# Reading an antibody interface, one side chain at a time

The starting design is an antibody Fv, a pair of heavy and light variable domains, modelled against the helices of a DUF892 domain-containing protein from Bradyrhizobium.

Target sequence: MKDMQAHLERLRNEAEECELISKLATNATKKALFAKLAEHHRALVKEVEGAVASCSPSPSDDRVASEREGSPDA

Starting design: VH: QVQLQQSGPRLVRPSQTLSLTCAISGDSDEDLFYLLSWIRQSPSRGLEWLGRTYQGTSDGNKYAVSVESRITVNPDTSRNQFTLQLNSVTPEDTALYYCARSLVTIDTDPYFEYWGQGTLVTVSS VL: QSALTQPASVSGSPGQSITISCTGTSSDVGFGDYVHWYQQHPDKAPKVLLYEVSKRPSGVSSRFSGSKSGNTASLTISGLQAEDQADYHCQSGYFLSSRVFGGGTKLTVL

Backbone model:
Amino acid sequence: MKDMQAHLERLRNEAEECELISKLATNATKKALFAKLAEHHRALVKEVEGAVASCSPSPSDDRVASEREGSPDA
Amino acid sequence: QVQLQQSGPRLVRPSQTLSLTCAISGDSDEDLFYLLSWIRQSPSRGLEWLGRTYQGTSDGNKYAVSVESRITVNPDTSRNQFTLQLNSVTPEDTALYYCARSLVTIDTDPYFEYWGQGTLVTVSS
Amino acid sequence: QSALTQPASVSGSPGQSITISCTGTSSDVGFGDYVHWYQQHPDKAPKVLLYEVSKRPSGVSSRFSGSKSGNTASLTISGLQAEDQADYHCQSGYFLSSRVFGGGTKLTVL
């Protein structure tokens, strides 16, 4: 998950860079292209955030293990 | 057809600045957006990406960590060119230097589609 | 800057298939990253061979194919021919981020 988190941070940085270039560009076609690319990367960030949250072995996963701990006693 | 033509000195003394220019000719669509990159090649390190600029702006330039304190890449859109400056060179900077261009699109990850002819730069006293 | 790992050399006889590997960390070749391949004949600039792992530009033979699994990308050349003798370079990256090349693989056709 460290590598997944690093990829997520890179996606966020690319979205911010695309947004910056969109704001700085003076040619309307290039401005629109980078606005679209920023939107695309924001959507990817959202999808990856959801996947990481669904599958991440975090300290809160220890709570899931604790819930499993209660199951065997039944 | 697109051509990248490199120019610049082939011999540079240690501690000086290596400067190269890449001139782009052929069909360029002013509505398209390009990344303009420098890459070098040596027997010991193979191909090494050095950095890139956007066509039309150096805002958001990116450089390889290995050279980032010494490198500058600048676009010159009015002349359809871009430049490399590498400060404080040592013999370790002796390499075959290439410029390259990539197209930026929404659907395709950029790759180095067009390459210059290469300039062998020797850093020696 | 980390380099991607490629074998220094590979060899094969005409008509055989060979595979060149390109291995990085999960932040270089793994989830979300693309790999491009370049062919370089002696004294010439590299030329793109495959992009986005497996896509061929117009004019590239279907004998060249690519794949990626985990942190390793692979270039496969089937029906090896004498003119395939060249250096092969993988390159990883994502979109506008920094780019990293492999160390290169010299292919010898026996």

Residues are numbered sequentially along each chain. Light F31 rests against target M4 and H7, light D33 pairs with target R10, and light Y94 and F95 lie around target E14 and H41. Heavy R52, Y54 and K62 gather at target E17, while heavy F33 covers target I21, K30 and F34.

All structures and binding outcomes here are computed, and none has been measured. Each round makes one replacement in the template, meaning the best design so far.

## Round 1: Light S97M

Q: Light S97 has a backbone hydrogen bond with target E14. Does methionine here improve predicted binding?

A: No, it makes predicted binding worse, and the template stays. The variant cannot be placed reliably on the target. A longer side chain may disturb the loop's approach to target E14.

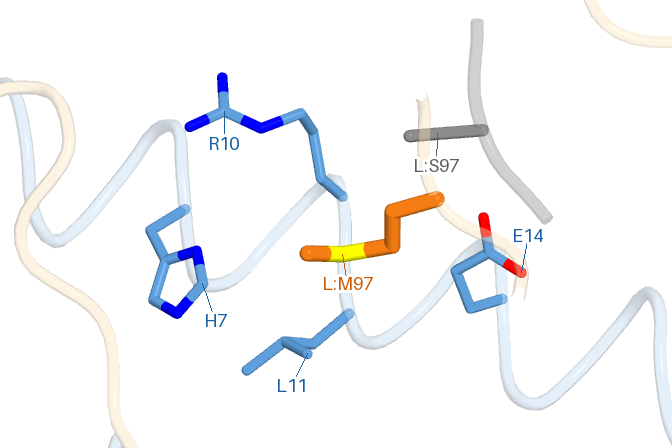
Light S97M near target H7, R10, L11 and E14, with the old side chain gray, the new one orange and target residues blue. In every panel, a dashed line is a polar contact in that particular model; the discussion ignores those that don't recur across predictions.

## Round 2: Light L96V

Q: Light L96 only grazes target E14, E17, C18 and F34. Does valine leave modelled binding intact?

A: No, it impairs modelled binding, and no dependable pose emerges. Such faint contacts do not explain the loss, though leucine's shape may help organize the loop.

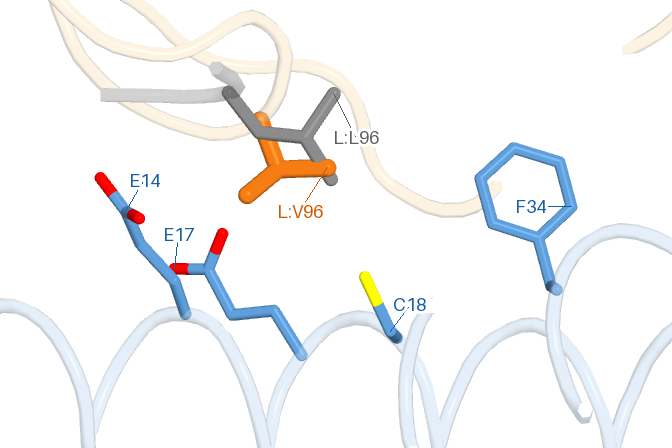
Light L96V with target E14, E17, C18 and F34.

## Round 3: Light Y94T

Q: Light Y94 lies against target R10, L11, E14 and H41, and hydrogen bonds to that histidine. Is threonine expected to make the antibody stick better?

A: No, expected binding is worse, and the antibody's placement is uncertain. Threonine keeps a hydroxyl but probably lacks the reach and breadth to cover this patch.

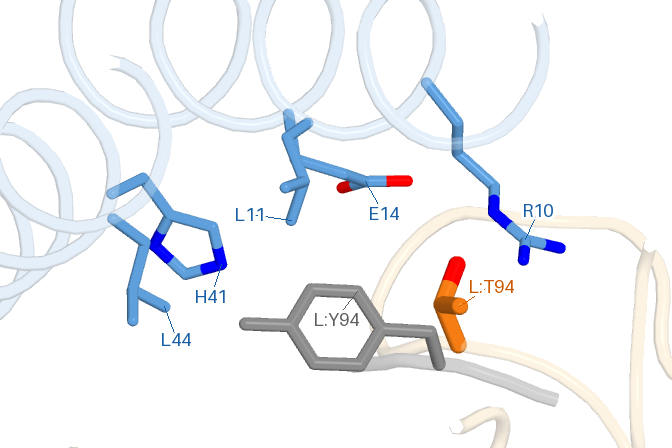
Light Y94T laid onto the earlier design's pose, with target R10, L11, E14, H41 and L44.

## Round 4: Heavy Y54T

Q: Heavy Y54 hydrogen bonds to target E17 and rests against target E17 and I21. Is the threonine variant predicted to bind more tightly or more loosely than the template?

A: Neither; predicted affinity is about the same, so the template stays. Heavy T54 just brushes target K30, and heavy Q55 gains a backbone hydrogen bond to that lysine, which may offset the lost tyrosine contacts.

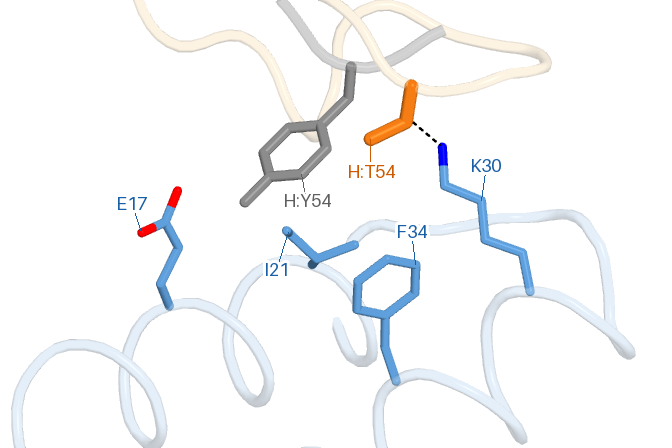
Heavy Y54T with target E17, I21, K30 and F34.

## Round 5: Heavy D59R

Q: Heavy D59 sits against target L24. Does arginine improve computed binding?

A: Yes, computed binding improves, and heavy D59R enters the template. Arginine keeps the contact with target L24, while heavy E30 gains a backbone hydrogen bond to target N27. Arginine's hydrocarbon stem is plausibly a better neighbor for leucine than aspartate's carboxylate.

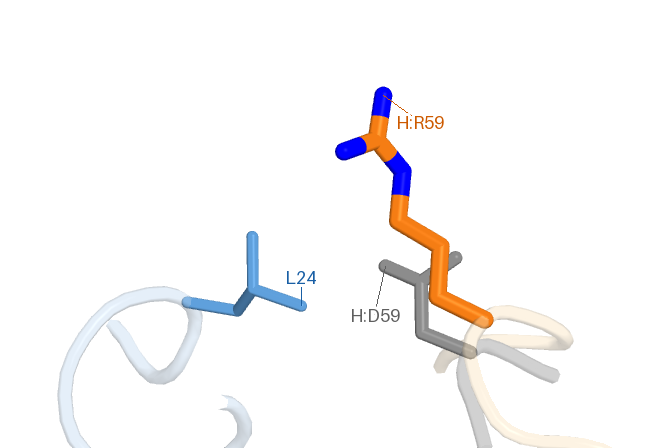
Heavy D59R beside target L24.

## Round 6: Light S97I

Q: Light S97 still has its backbone hydrogen bond with target E14. Does isoleucine leave predicted binding intact?

A: No, it severely impairs predicted binding, leaving no trustworthy pose. A bulky side chain that branches next to the backbone may not fit where serine does.

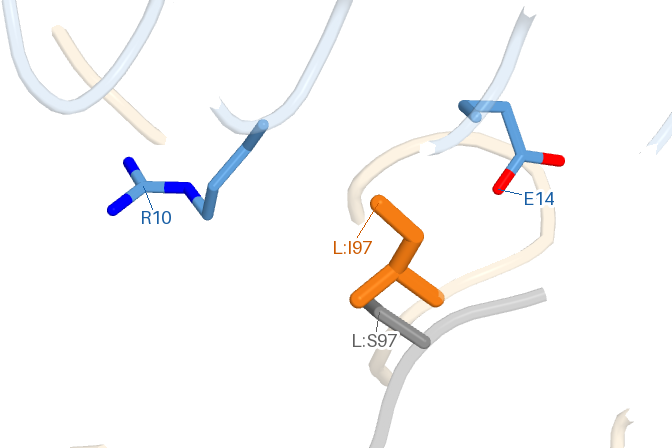
Light S97I with target R10 and E14.

## Round 7: Heavy Y54P

Q: Heavy Y54 contacts target E17 and I21, with a hydrogen bond to the glutamate. Is proline expected to make the antibody stick better?

A: No, expected binding is worse, and the complex is uncertain. Since threonine is tolerated here, the likelier problem is proline's constraint on the backbone rather than the missing aromatic ring.

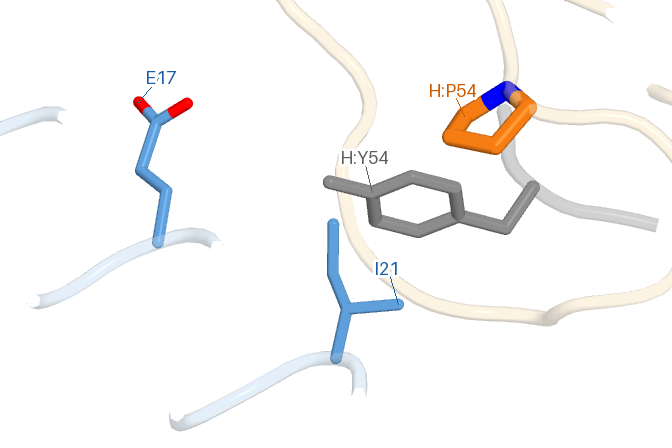
Heavy Y54P with target E17 and I21.

## Round 8: Light S97K

Q: Lysine replaces light S97, the backbone hydrogen bond partner of target E14. Is modelled binding tighter or looser than the template's?

A: Modelled binding is much looser, with no reliable placement. An opposite charge near the glutamate is not enough. Methionine, isoleucine and lysine differ chemically but are all larger than serine, which suggests a size limit.

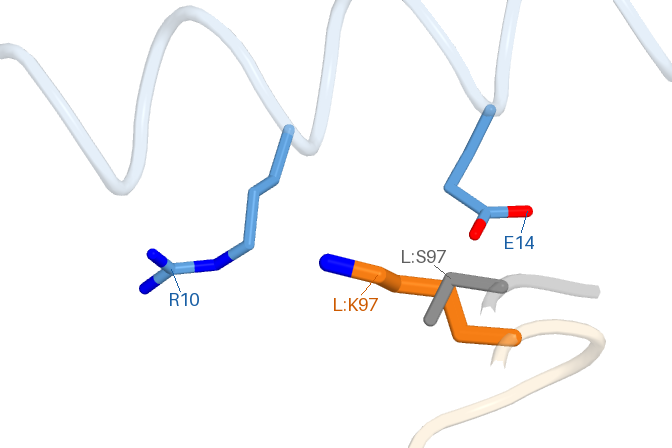
Light S97K with target R10 and E14.

## Round 9: Light D33I

Q: Light D33 forms a salt bridge with target R10. Does isoleucine improve predicted binding?

A: No, it makes predicted binding far worse, and the pose is unresolved. Isoleucine cannot form a salt bridge, so the arginine probably loses an important charge partner.

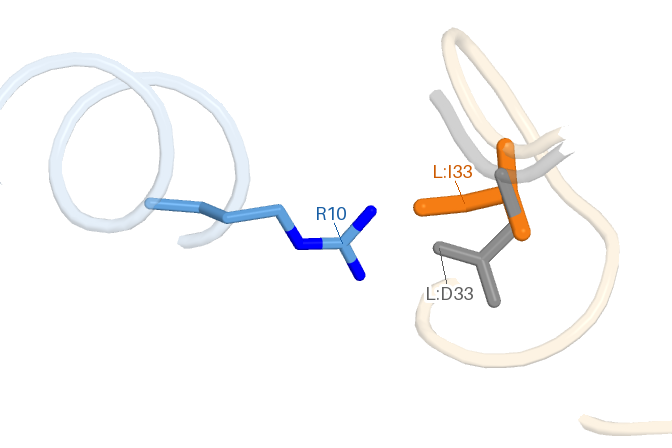
Light D33I laid onto the earlier design's pose, beside target R10.

## Round 10: Light F31Y

Q: Light F31 nestles against target D3, M4 and H7. Does tyrosine leave computed binding intact?

A: No, it sharply impairs computed binding in this template, so phenylalanine stays. Tyrosine adds only a hydroxyl, and without a dependable pose there are no contacts to explain so large a drop.

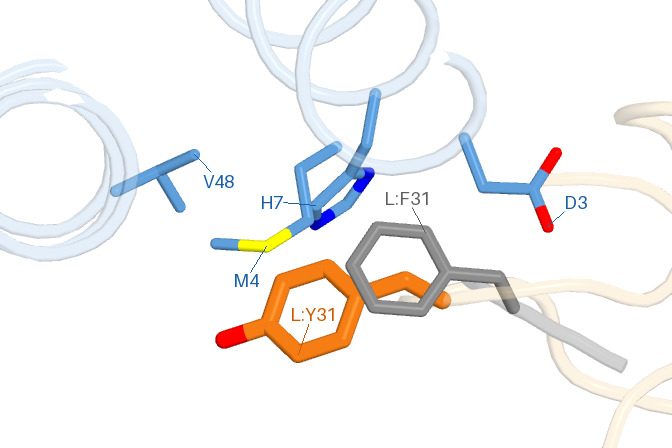
Light F31Y with target D3, M4, H7 and V48.

## Round 11: Heavy Q55E

Q: Heavy Q55 makes only glancing contact with target K30. Is glutamate expected to make the antibody stick better?

A: Yes, expected binding improves greatly, and heavy Q55E joins heavy D59R in the template. Glutamate forms a salt bridge with target K30, and heavy E30 gains a backbone hydrogen bond to the same lysine. The benefit likely comes from adding a complementary charge with almost no change in shape.

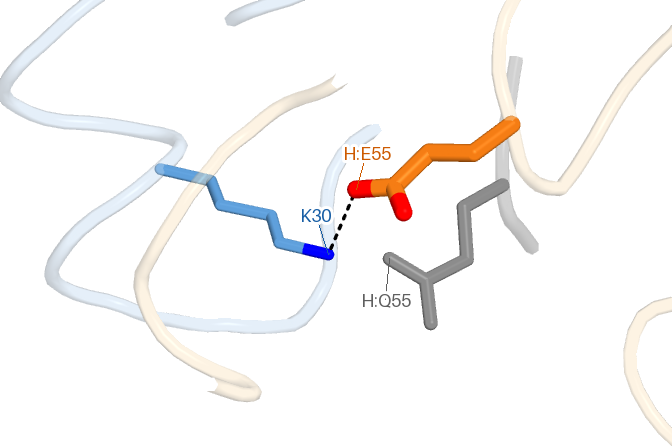
Heavy Q55E beside target K30.

## Round 12: Light G32Y

Q: Light G32 skims target H7 and R10. Is the tyrosine variant predicted to be a tighter or a looser binder than the template?

A: It is predicted to be far looser. Tyrosine presses against both residues and hydrogen bonds to target H7, but light D33 loses its salt bridge with target R10. The added contacts apparently cannot repay that loss, and the loop may also need glycine's flexibility.

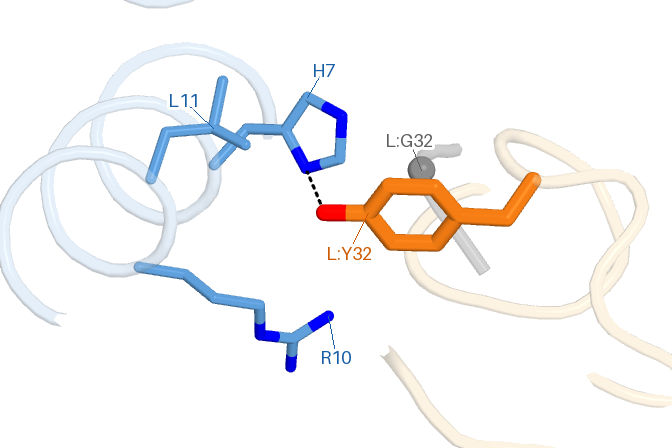
Light G32Y with target H7, R10 and L11.

## Round 13: Light L96F

Q: In this template, light L96 leans on target E17. Does phenylalanine improve modelled binding?

A: No, it makes modelled binding far worse. The new residue reaches target E14, C18, F34 and L37, with a backbone hydrogen bond to the glutamate, and heavy Y54 picks up target F34. However, light F95 loses target E14 and C18, and heavy V104 loses target F34. The larger side chain seems to gain its contacts by displacing its neighbors.

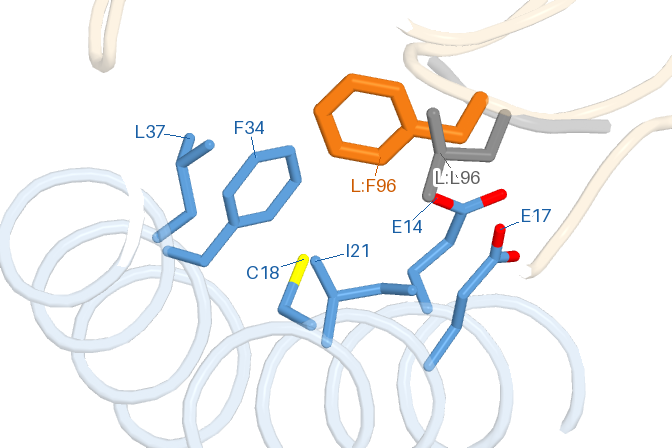
Light L96F with target E14, E17, C18, I21, F34 and L37.

## Round 14: Light F31Y

Q: Light F31 still rests against target D3, M4 and H7. Does tyrosine leave predicted binding intact in the current template?

A: Yes, and predicted binding improves, so light F31Y is carried forward. Tyrosine keeps those contacts and extends to target V48, while light Y94 gains contact with target H7.

Only heavy Q55E separates this template from that of round 10. Its salt bridge may steady the complex enough for tyrosine to settle in, although the reversal could also reflect variability in the predictions.

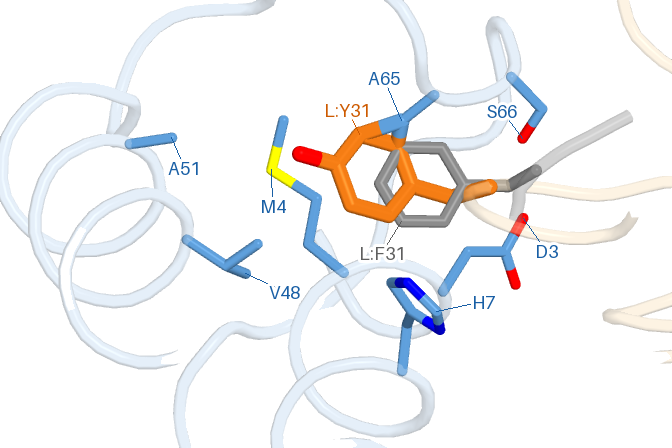
Light F31Y with target D3, M4, H7, V48, A51, A65 and S66.

## Round 15: Heavy F33Y

Q: Heavy F33 covers target I21 and F34. Is tyrosine expected to make the antibody stick better?

A: No, expected binding is worse. Tyrosine keeps those contacts and adds target K30, but the antibody shifts. Heavy R59 gains target L24 and light L96 gains target E17, while light Y31 loses target V48 and light Y94 loses target H7. Accommodating a hydroxyl in this hydrophobic patch may spoil the fit elsewhere.

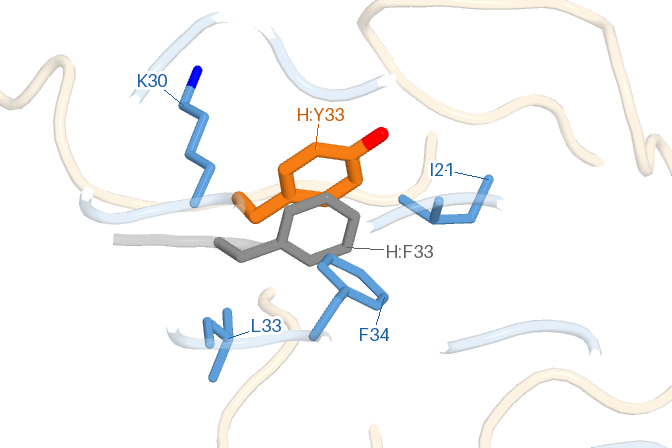
Heavy F33Y with target I21, K30, L33 and F34.

## Round 16: Heavy G60P

Q: Heavy G60 lies just within reach of target E17. With proline here, is computed binding tighter or looser than the template's?

A: Computed binding is much looser. Proline settles against target E17 and L20, so the contacts do not explain the drop. The loop may need a backbone shape that glycine allows and proline forbids.

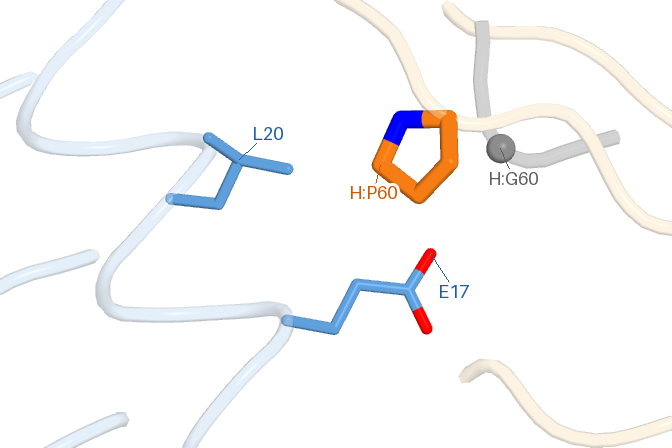
Heavy G60P with target E17 and L20.

## Round 17: Light F95R

Q: Light F95 fits among target E14, C18, L37 and H41. Does arginine improve predicted binding?

A: No, it makes predicted binding far worse, and no reliable complex emerges. Despite the nearby glutamate, this partly hydrophobic site probably suits an aromatic ring better than a flexible, charged side chain.

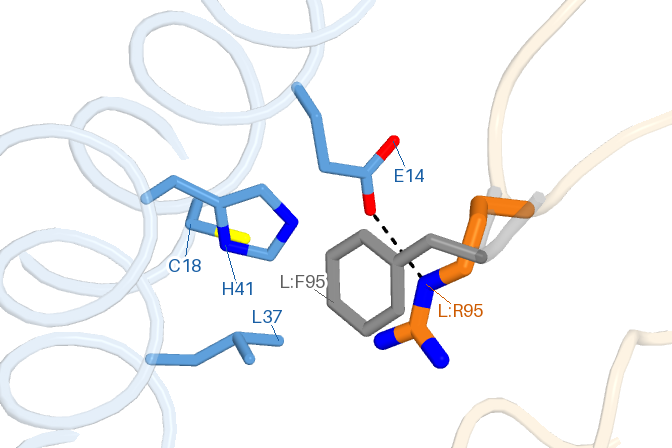
Light F95R with target E14, C18, L37 and H41.

## The final template

The best design combines heavy D59R, heavy Q55E and light F31Y, and its predicted binding is far better than the starting design's.

Final design: VH: QVQLQQSGPRLVRPSQTLSLTCAISGDSDEDLFYLLSWIRQSPSRGLEWLGRTYEGTSRGNKYAVSVESRITVNPDTSRNQFTLQLNSVTPEDTALYYCARSLVTIDTDPYFEYWGQGTLVTVSS VL: QSALTQPASVSGSPGQSITISCTGTSSDVGYGDYVHWYQQHPDKAPKVLLYEVSKRPSGVSSRFSGSKSGNTASLTISGLQAEDQADYHCQSGYFLSSRVFGGGTKLTVL

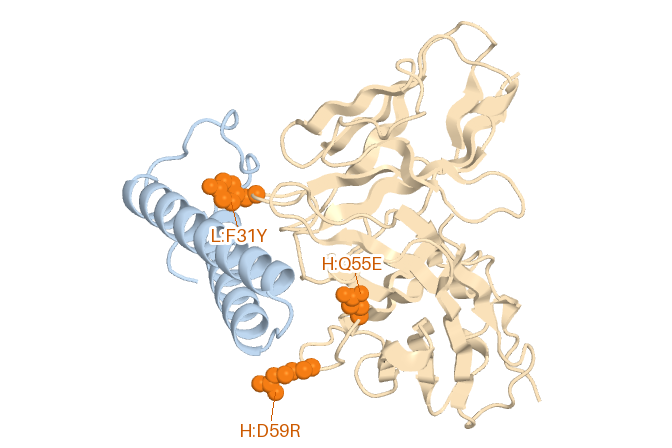
The whole final complex, with the target pale blue, the antibody pale orange and the side chains that differ from the start as orange spheres.

## What this target wants from a binder

The predictions favor acidic partners for target R10 and K30, supplied by light D33 and heavy E55. They also favor aromatic rings along the helices: light Y94 and F95 around target E14 and H41, and heavy F33, without a hydroxyl, over target I21 and F34.

Arginine is preferred to aspartate at heavy 59, where it ends up against target L20. Tyrosine at light 31 reaches target V48, but is favored only in the template carrying heavy E55. Heavy 54 tolerates threonine in the starting design, while light 96 does better with leucine than with valine or phenylalanine.

The predictions argue for keeping light S97 and G32 small, and against proline at heavy 54 or 60. They also warn against buying new contacts with bulk that breaks a salt bridge or displaces a well-seated neighbor.